Scientist: The target is peptide deformylase from Dictyoglomus thermophilum: MIREIRKVGDPILKTKAKKVEKIDEKVKELARDMIETMKFCNGVGLAAPQVGESLRIIVVDYEDNPIVLINPEIIEMSGEELDYEGCLSVPGVEVPVKRAERIVFKAQDLDGRTKKYRAKGLLARVVQHEVDHLDGMLILDRAVEETLKTEEK

The starting design is a 71-residue minibinder: GPSPEELARMARLRASIRNLQSWVEVFEEILRRLREAGNPADAARMANLEFVIEFYERHIRYRQEMLRALQ

The predicted pose of the binder on its target:
């Protein structure tokens, strides 16, 4: 089912999402809906708060395959890259955001198995962006202030 | 007169400005309703909306300045 994308100003986007304690059928249904919603919106990532669920679940497009990441946790970061980001929840705006170039993170899959992932470049950026949603952070909160002040675009 | 490339850029800037303005209208209506309700529990939400509106208005002003420079 396609779910409604919550927009900036909705308090759910500023709330720290809750850890998933049990991966039951409701969680699996939510994950399926999130993948469907992400694809419908032509997105490369989506976090559960963006569809009105305050749970620590993200989905990302990994090499043209959607993957579900439950209770994701970034455990290592290295490098730094500045690039523009947009967000389905912050319509019409793209802002420059600094992210780690490479990350190591862990998450559970839908079977409850904890896996460790390495990501770089775009995938690293997407995962950091979606994990921010789980902590109530939007791209507005990360935008490089100096770039906005200089009006370089 | 302006080149085809300049006209296309001006058109994109105007479309972007209209799009951002329409979102500001949405945020302002939500803020108005919250203010009328007067619920103290909404104070943080109202402050966040005020920040969002100012953020969008800065981006509108930037695009308006770029548009004026092309005209």
């Amino acid at each position: 089912m396609i779910r409604e994308i919550r927009k900036v100003g909705d308090p759910i986007l500023k709330t720290k999402a809750k850890k998933v304690e049990k991966i039951d059928e409701k969680v699996k249904e939510l994950a399926r809906d999130m993948i469907e919603t992400m694809k419908f919106c032509n997105g490369v990532g989506l976090a559960a708060p963006q569809v009105g669920e305050s749970l620590r679940i993200i989905v990302v497009d990994y090499e043209d395959n959607p993957i579900v990441l439950i209770n994701p946790e970034i455990i290592e970061m290295s490098g730094e890259e500045l690039d523009y980001e947009g967000c389905l929840s912050v319509p019409g705006v793209e802002v420059p955001v600094k992210r780690a170039e490479r990350i190591v993170f862990k998450a559970q899959d839908l079977d409850g198995r904890t896996k460790k992932y390495r990501a770089k470049g775009l995938l690293a950026r997407v995962v950091q962006h979606e994990v921010d949603h789980l902590d109530g952070m939007l791209i507005l909160d990360r935008a490089v202030e100096e770039t906005l002040k200089t009006e370089e675009k | 007169g302006p080149s085809p490339e300049e006209l296309a850029r001006m058109a994109r800037l105007r479309a972007s400005i209209r799009n951002l303005q329409s979102w500001v209208e949405v945020f302002e209506e939500i803020l108005r309703r919250l203010r009328e309700a007067g619920n103290p529990a909404d104070a943080a939400r109202m402050a966040n909306l005020e920040f969002v509106i100012e953020f969008y208005e800065r981006h509108i002003r930037y695009r308006q300045e770029m548009l004026r420079a092309l005209q």

Where do they meet?

Colleague: Mostly along target loops. Every structure and binding outcome here is computed rather than measured. On the binder's first helix, L20 rests on target G92, W23 on target K7 and P91, and F27 on target V8. On its second helix, R45 hydrogen-bonds to the target's G9 backbone and Y56 to its P91 backbone, while F55 covers target V93, V95, L140 and L148.

Scientist: Suppose the binder acquires F to K at position 51. Which way would binding move?

Colleague: Upward, the predictions say, so this becomes the baseline. F51, on the second helix, lies against target L140, whereas lysine finds no lasting partner. Binder R58 gains a salt bridge to target E145, so the benefit may be indirect.

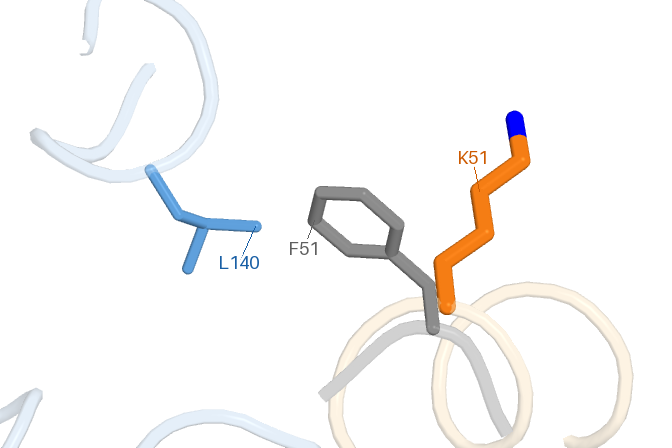
F to K at position 51 near target L140, with the old side chain gray, the new one orange and target residues blue. Each close-up shows one of several predicted models, with close polar atoms joined by dashes; a bond that most other predictions lack is treated as absent in the text.

Scientist: Is R to E at position 9, with H to Q at 59, enhancing, neutral or detrimental?

Colleague: Detrimental to predicted affinity, so the baseline stays. Position 9 loses a faint touch on target E152. H59 packs against target V93 and L148 and hydrogen-bonds to E145, while glutamine only grazes V93, E94 and V95. Binder R58 also loses its salt bridge, and Y62 its contact with target L148.

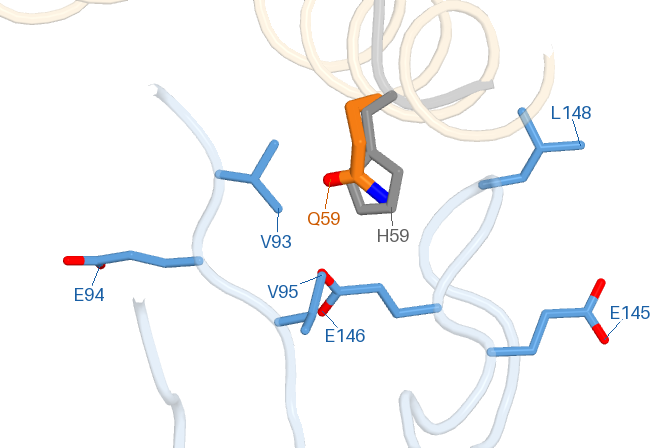
H to Q at position 59, with target V93, E145 and L148.

Scientist: Does combining V to Q at position 26, N to H at 48 and H to Q at 59 damage the interface?

Colleague: No, binding is expected to benefit, and all three are kept. H48 settles against target K14, which asparagine only brushed, and Q26 makes no stable contact. Q59 keeps target V93 but gives up L148 and E145, and binder R58 loses its bridge. Since Q59 also appears in the previous round's loss, its companions probably matter, though none is isolated.

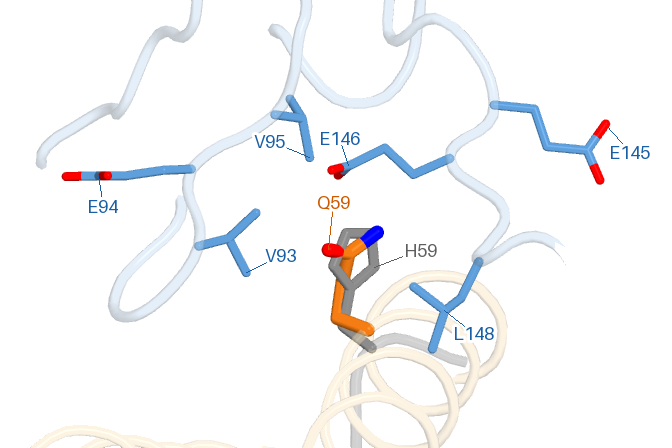
H to Q at position 59, with target V93, V95, E145 and L148.

Scientist: How do R to Y at position 63 and E to W at 65 change affinity?

Colleague: They lower it sharply in the model, and are dropped. On the second helix, tyrosine loses arginine's light touch on target G92 and E94, and tryptophan grazes target E151 instead of L148. Binder Q59 comes off target V93. These modest changes hardly explain so large a fall.

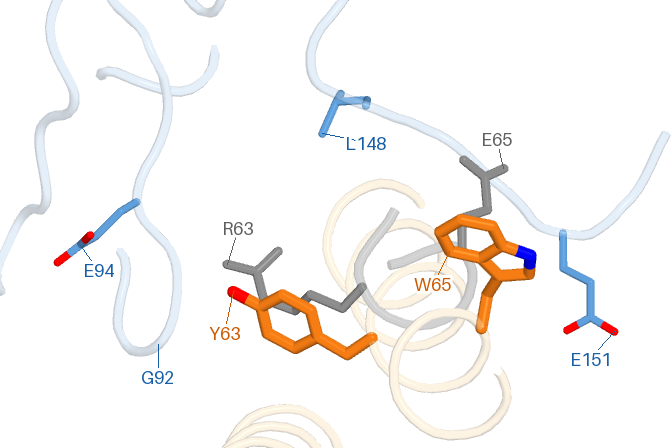
R to Y at position 63 and E to W at 65, with target G92, E94, L148 and E151.

Scientist: If the baseline takes F to W at position 27, Y to T at 56 and E to R at 65, where does binding go?

Colleague: Far downward, with no reliable bound arrangement predicted. In the baseline, F27 meets target V8, and Y56 lies on target V90 and V93 while bonding to P91. Threonine may be too short for that job, but the other mutations could contribute.

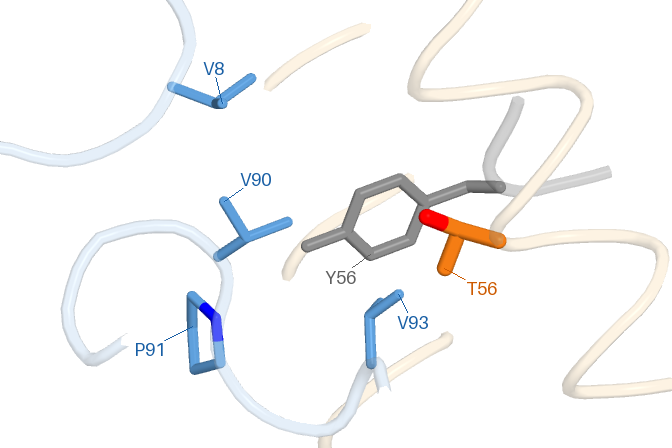
Y to T at position 56, with target V90, P91 and V93.

Scientist: How would you classify A to E at position 69?

Colleague: Neutral for predicted binding, so alanine stays. Neither residue holds the target from this end of the second helix. Binder F55, R58 and Y62 gain contacts with target E145, which shows that extra contacts need not improve a design.

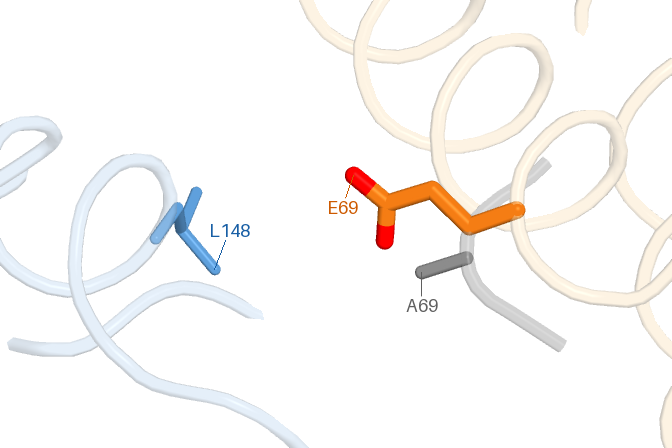
A to E at position 69, with target L148.

Scientist: Do R to Q at position 45 and Y to L at 62 harm the interface?

Colleague: No, predicted binding improves, and both join the baseline. Like arginine, Q45 bonds to the target's G9 backbone and rests on P11. Y62 lay against target E146, T147 and L148, whereas leucine only skims E146. The contacts alone don't explain the gain.

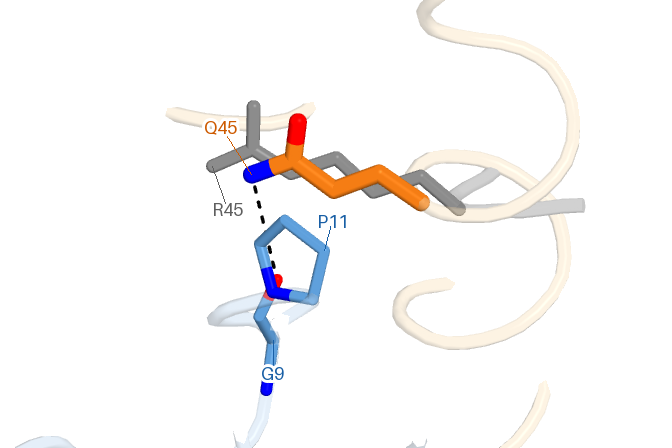
R to Q at position 45, with target G9 and P11.

Scientist: What do Y to W at position 56 and L to A at 62 do to affinity?

Colleague: Computed affinity drops steeply, and no dependable complex emerges. L62 has little contact to lose, so suspicion falls on tryptophan, which is bulkier than tyrosine and lacks its hydroxyl for the target's P91 backbone. Neither is kept.

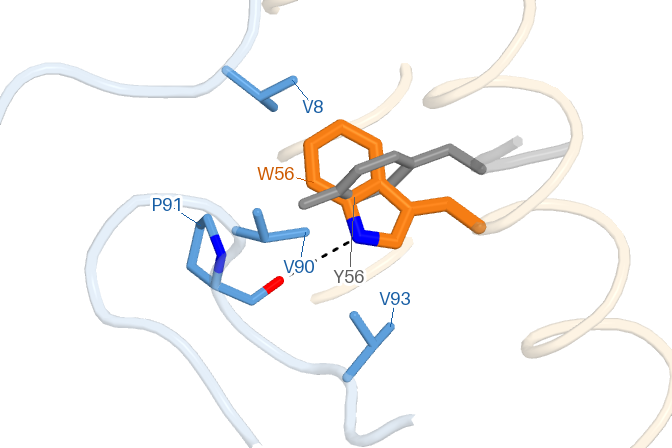
Y to W at position 56, with target V90, P91 and V93.

Scientist: Which way would binding move with L to Y at position 62 alone?

Colleague: Probably nowhere; the prediction is about flat, and leucine stays. Tyrosine regains target E146 and T147 without benefit. That points to Q45 as the source of the earlier gain, perhaps because it keeps the backbone bond without a positive charge near the target's lysine-bearing loop.

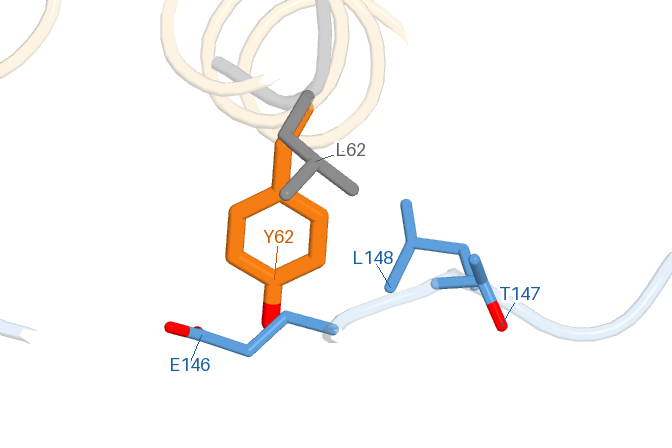
L to Y at position 62, with target E146, T147 and L148.

Scientist: Classify a round with Q to D at position 45, F to L at 55 and Y to M at 56.

Colleague: Strongly detrimental in the prediction, with no trustworthy placement of the binder. Aspartate and methionine cannot donate hydrogen bonds to the target's G9 and P91 backbone, and leucine offers target V93, V95 and L140 less surface than phenylalanine. Any of these could matter.

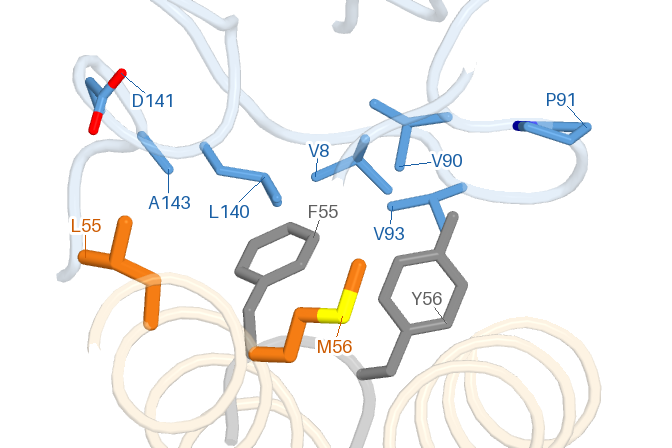
F to L at position 55 and Y to M at 56, with target V90, P91, V93 and L140.

Scientist: Does Y to L at position 56, by itself, damage the interface?

Colleague: Yes, modelled binding suffers badly, and the binder has no convincing position. This time the cause is isolated. Hydrophobicity alone seems insufficient: the site probably needs tyrosine's ring against target V90 and V93, its hydroxyl on the P91 backbone, or both.

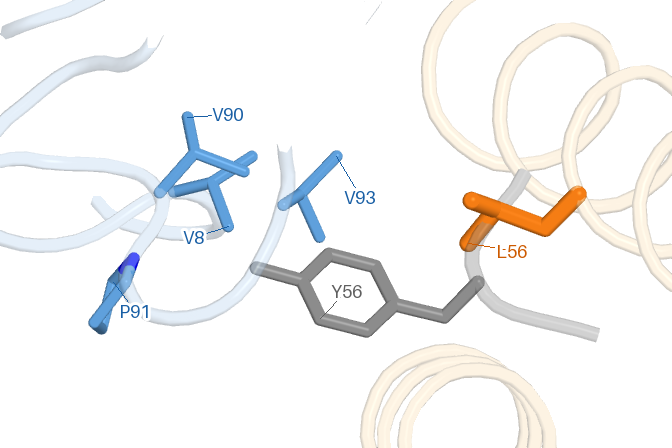
Y to L at position 56, with target V90, P91 and V93.

Scientist: How does Q to L at position 59 change affinity?

Colleague: It is predicted to lower it, so glutamine remains. Leucine still meets target V93, but the binder shifts, and its F55 trades target V93 for L148. A greasier side chain here may disturb its neighbor's seating.

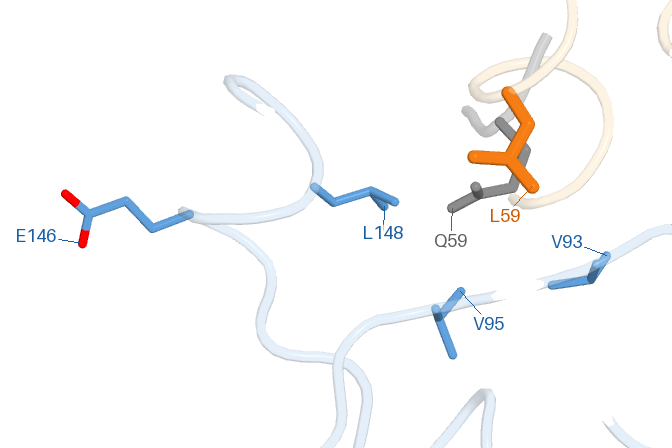
Q to L at position 59, with target V93, V95 and L148.

Scientist: Imagine L to A at position 20, Q to H at 45 and R to L at 63. Where would binding head?

Colleague: Steeply downward in the model, leaving no credible complex. Alanine may fall short of target G92, and histidine may miss glutamine's bond to target G9. R63 only brushes the target, but the blame cannot be divided.

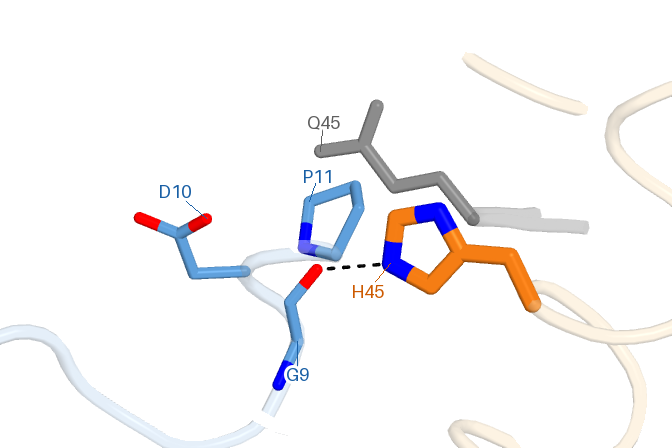
Q to H at position 45, with target G9, D10 and P11.

Scientist: Are F to Y at position 27 and V to L at 52 enhancing, neutral or detrimental?

Colleague: Severely detrimental to predicted binding, with the binder's placement uncertain. Both original residues press on target V8, one from each helix. An added hydroxyl or a longer branch may crowd that spot.

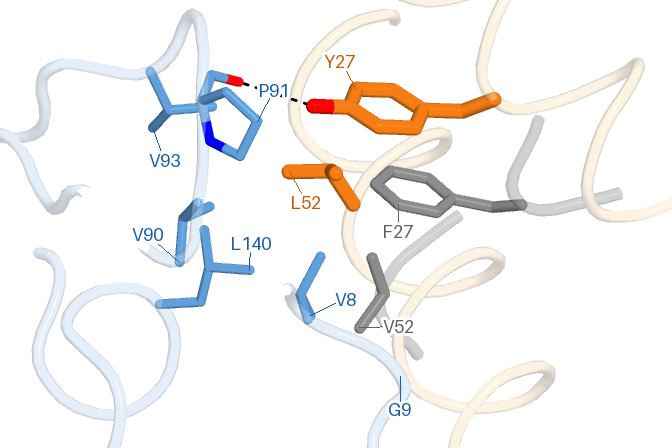
F to Y at position 27 and V to L at 52, with target V8, G9 and V90.

Scientist: Would H to E at position 48, L to T at 49 and V to I at 52 hurt the interface?

Colleague: Yes, binding is expected to weaken, so the baseline holds. E48 forms a salt bridge with target K14 but sits near target D141, whose like charge may offset it. T49 loses leucine's contact with target G9, while I52 still meets target V8.

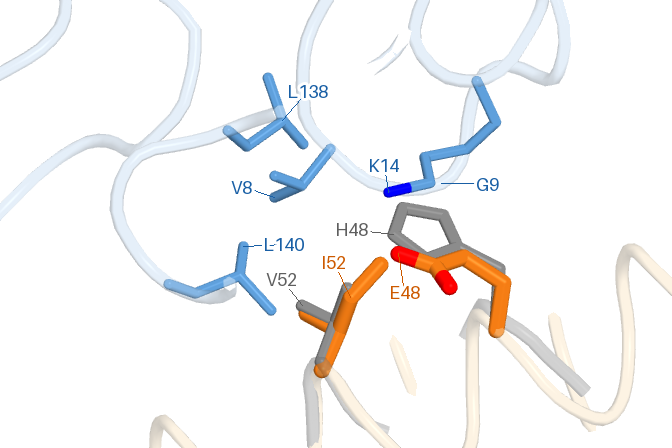
H to E at position 48 and V to I at 52, with target V8, G9 and K14.

Scientist: How does affinity respond to N to H at position 19 and L to D at 62?

Colleague: It falls a long way in the prediction. Glancing contacts with target G92 and E146, respectively, vanish, and the binder shifts. Aspartate might be repelled by target E146, though histidine could also contribute.

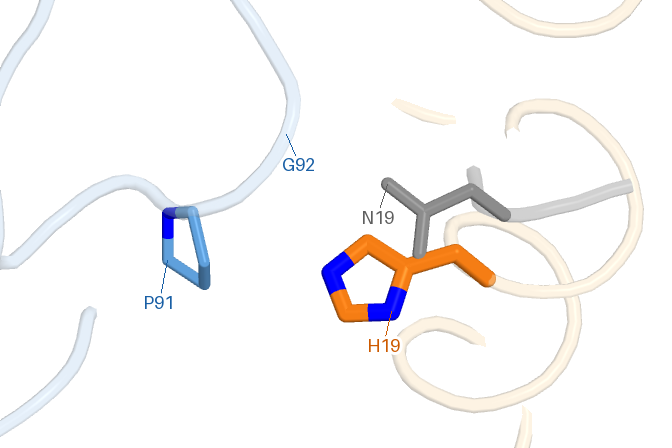
N to H at position 19, with target P91 and G92.

Scientist: And which direction with L to R at position 20?

Colleague: Far downward, with no reliable complex predicted. Leucine lies against target G92, which has no side chain and allows a close approach. Long, charged arginine probably fits poorly there.

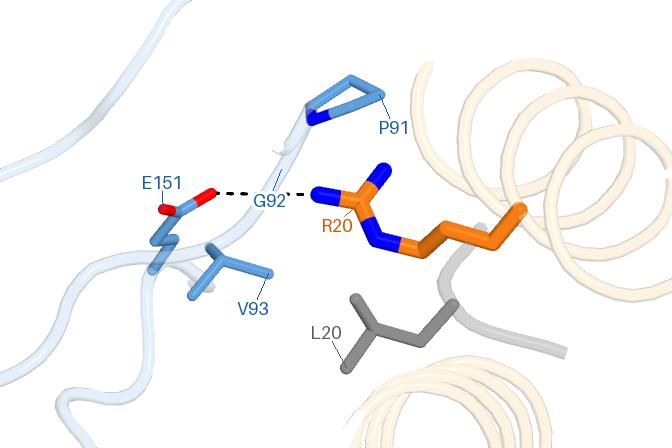
L to R at position 20, with target P91, G92 and V93.

Scientist: Which design comes out best overall?

Colleague: The one carrying Q26, Q45, H48, K51, Q59 and L62. It has a confidently modelled interface and is predicted to bind far better than the start: GPSPEELARMARLRASIRNLQSWVEQFEEILRRLREAGNPADAAQMAHLEKVIEFYERQIRLRQEMLRALQ

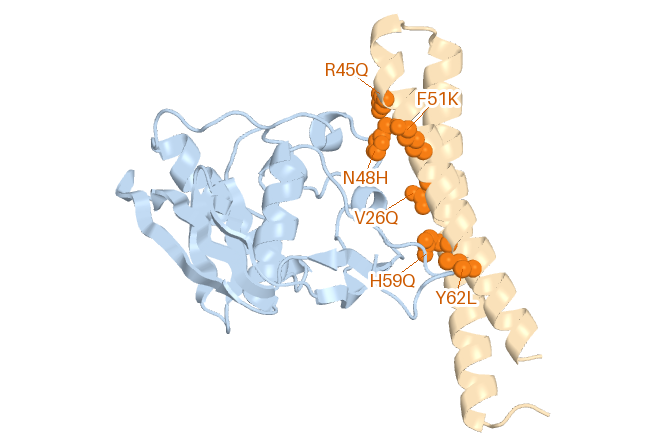
The whole final complex, with the target pale blue, the binder pale orange and side chains that differ from the start as orange spheres.

Scientist: So what does this target want from a binder?

Colleague: The predictions favor close packing on its loops, anchored by hydrogen bonds to their backbone. The clearest cases are tyrosine at binder position 56, against target V90, P91 and V93, and leucine at 20, against target G92. Neutral, polar glutamine is favored at 45, bonding to target G9, and is preferred over leucine at 59. Lysine does better than phenylalanine at 51.

With less direct evidence, they favor hydrophobic F27 and V52 around target V8, L49 on target G9, W23 on target K7 and P91, and F55 over target V93, V95 and L140, along with H48 beside target K14. They argue against replacing Y56, putting arginine at 20 and, more tentatively, enlarging the residues around target V8 or placing acids near the target's own.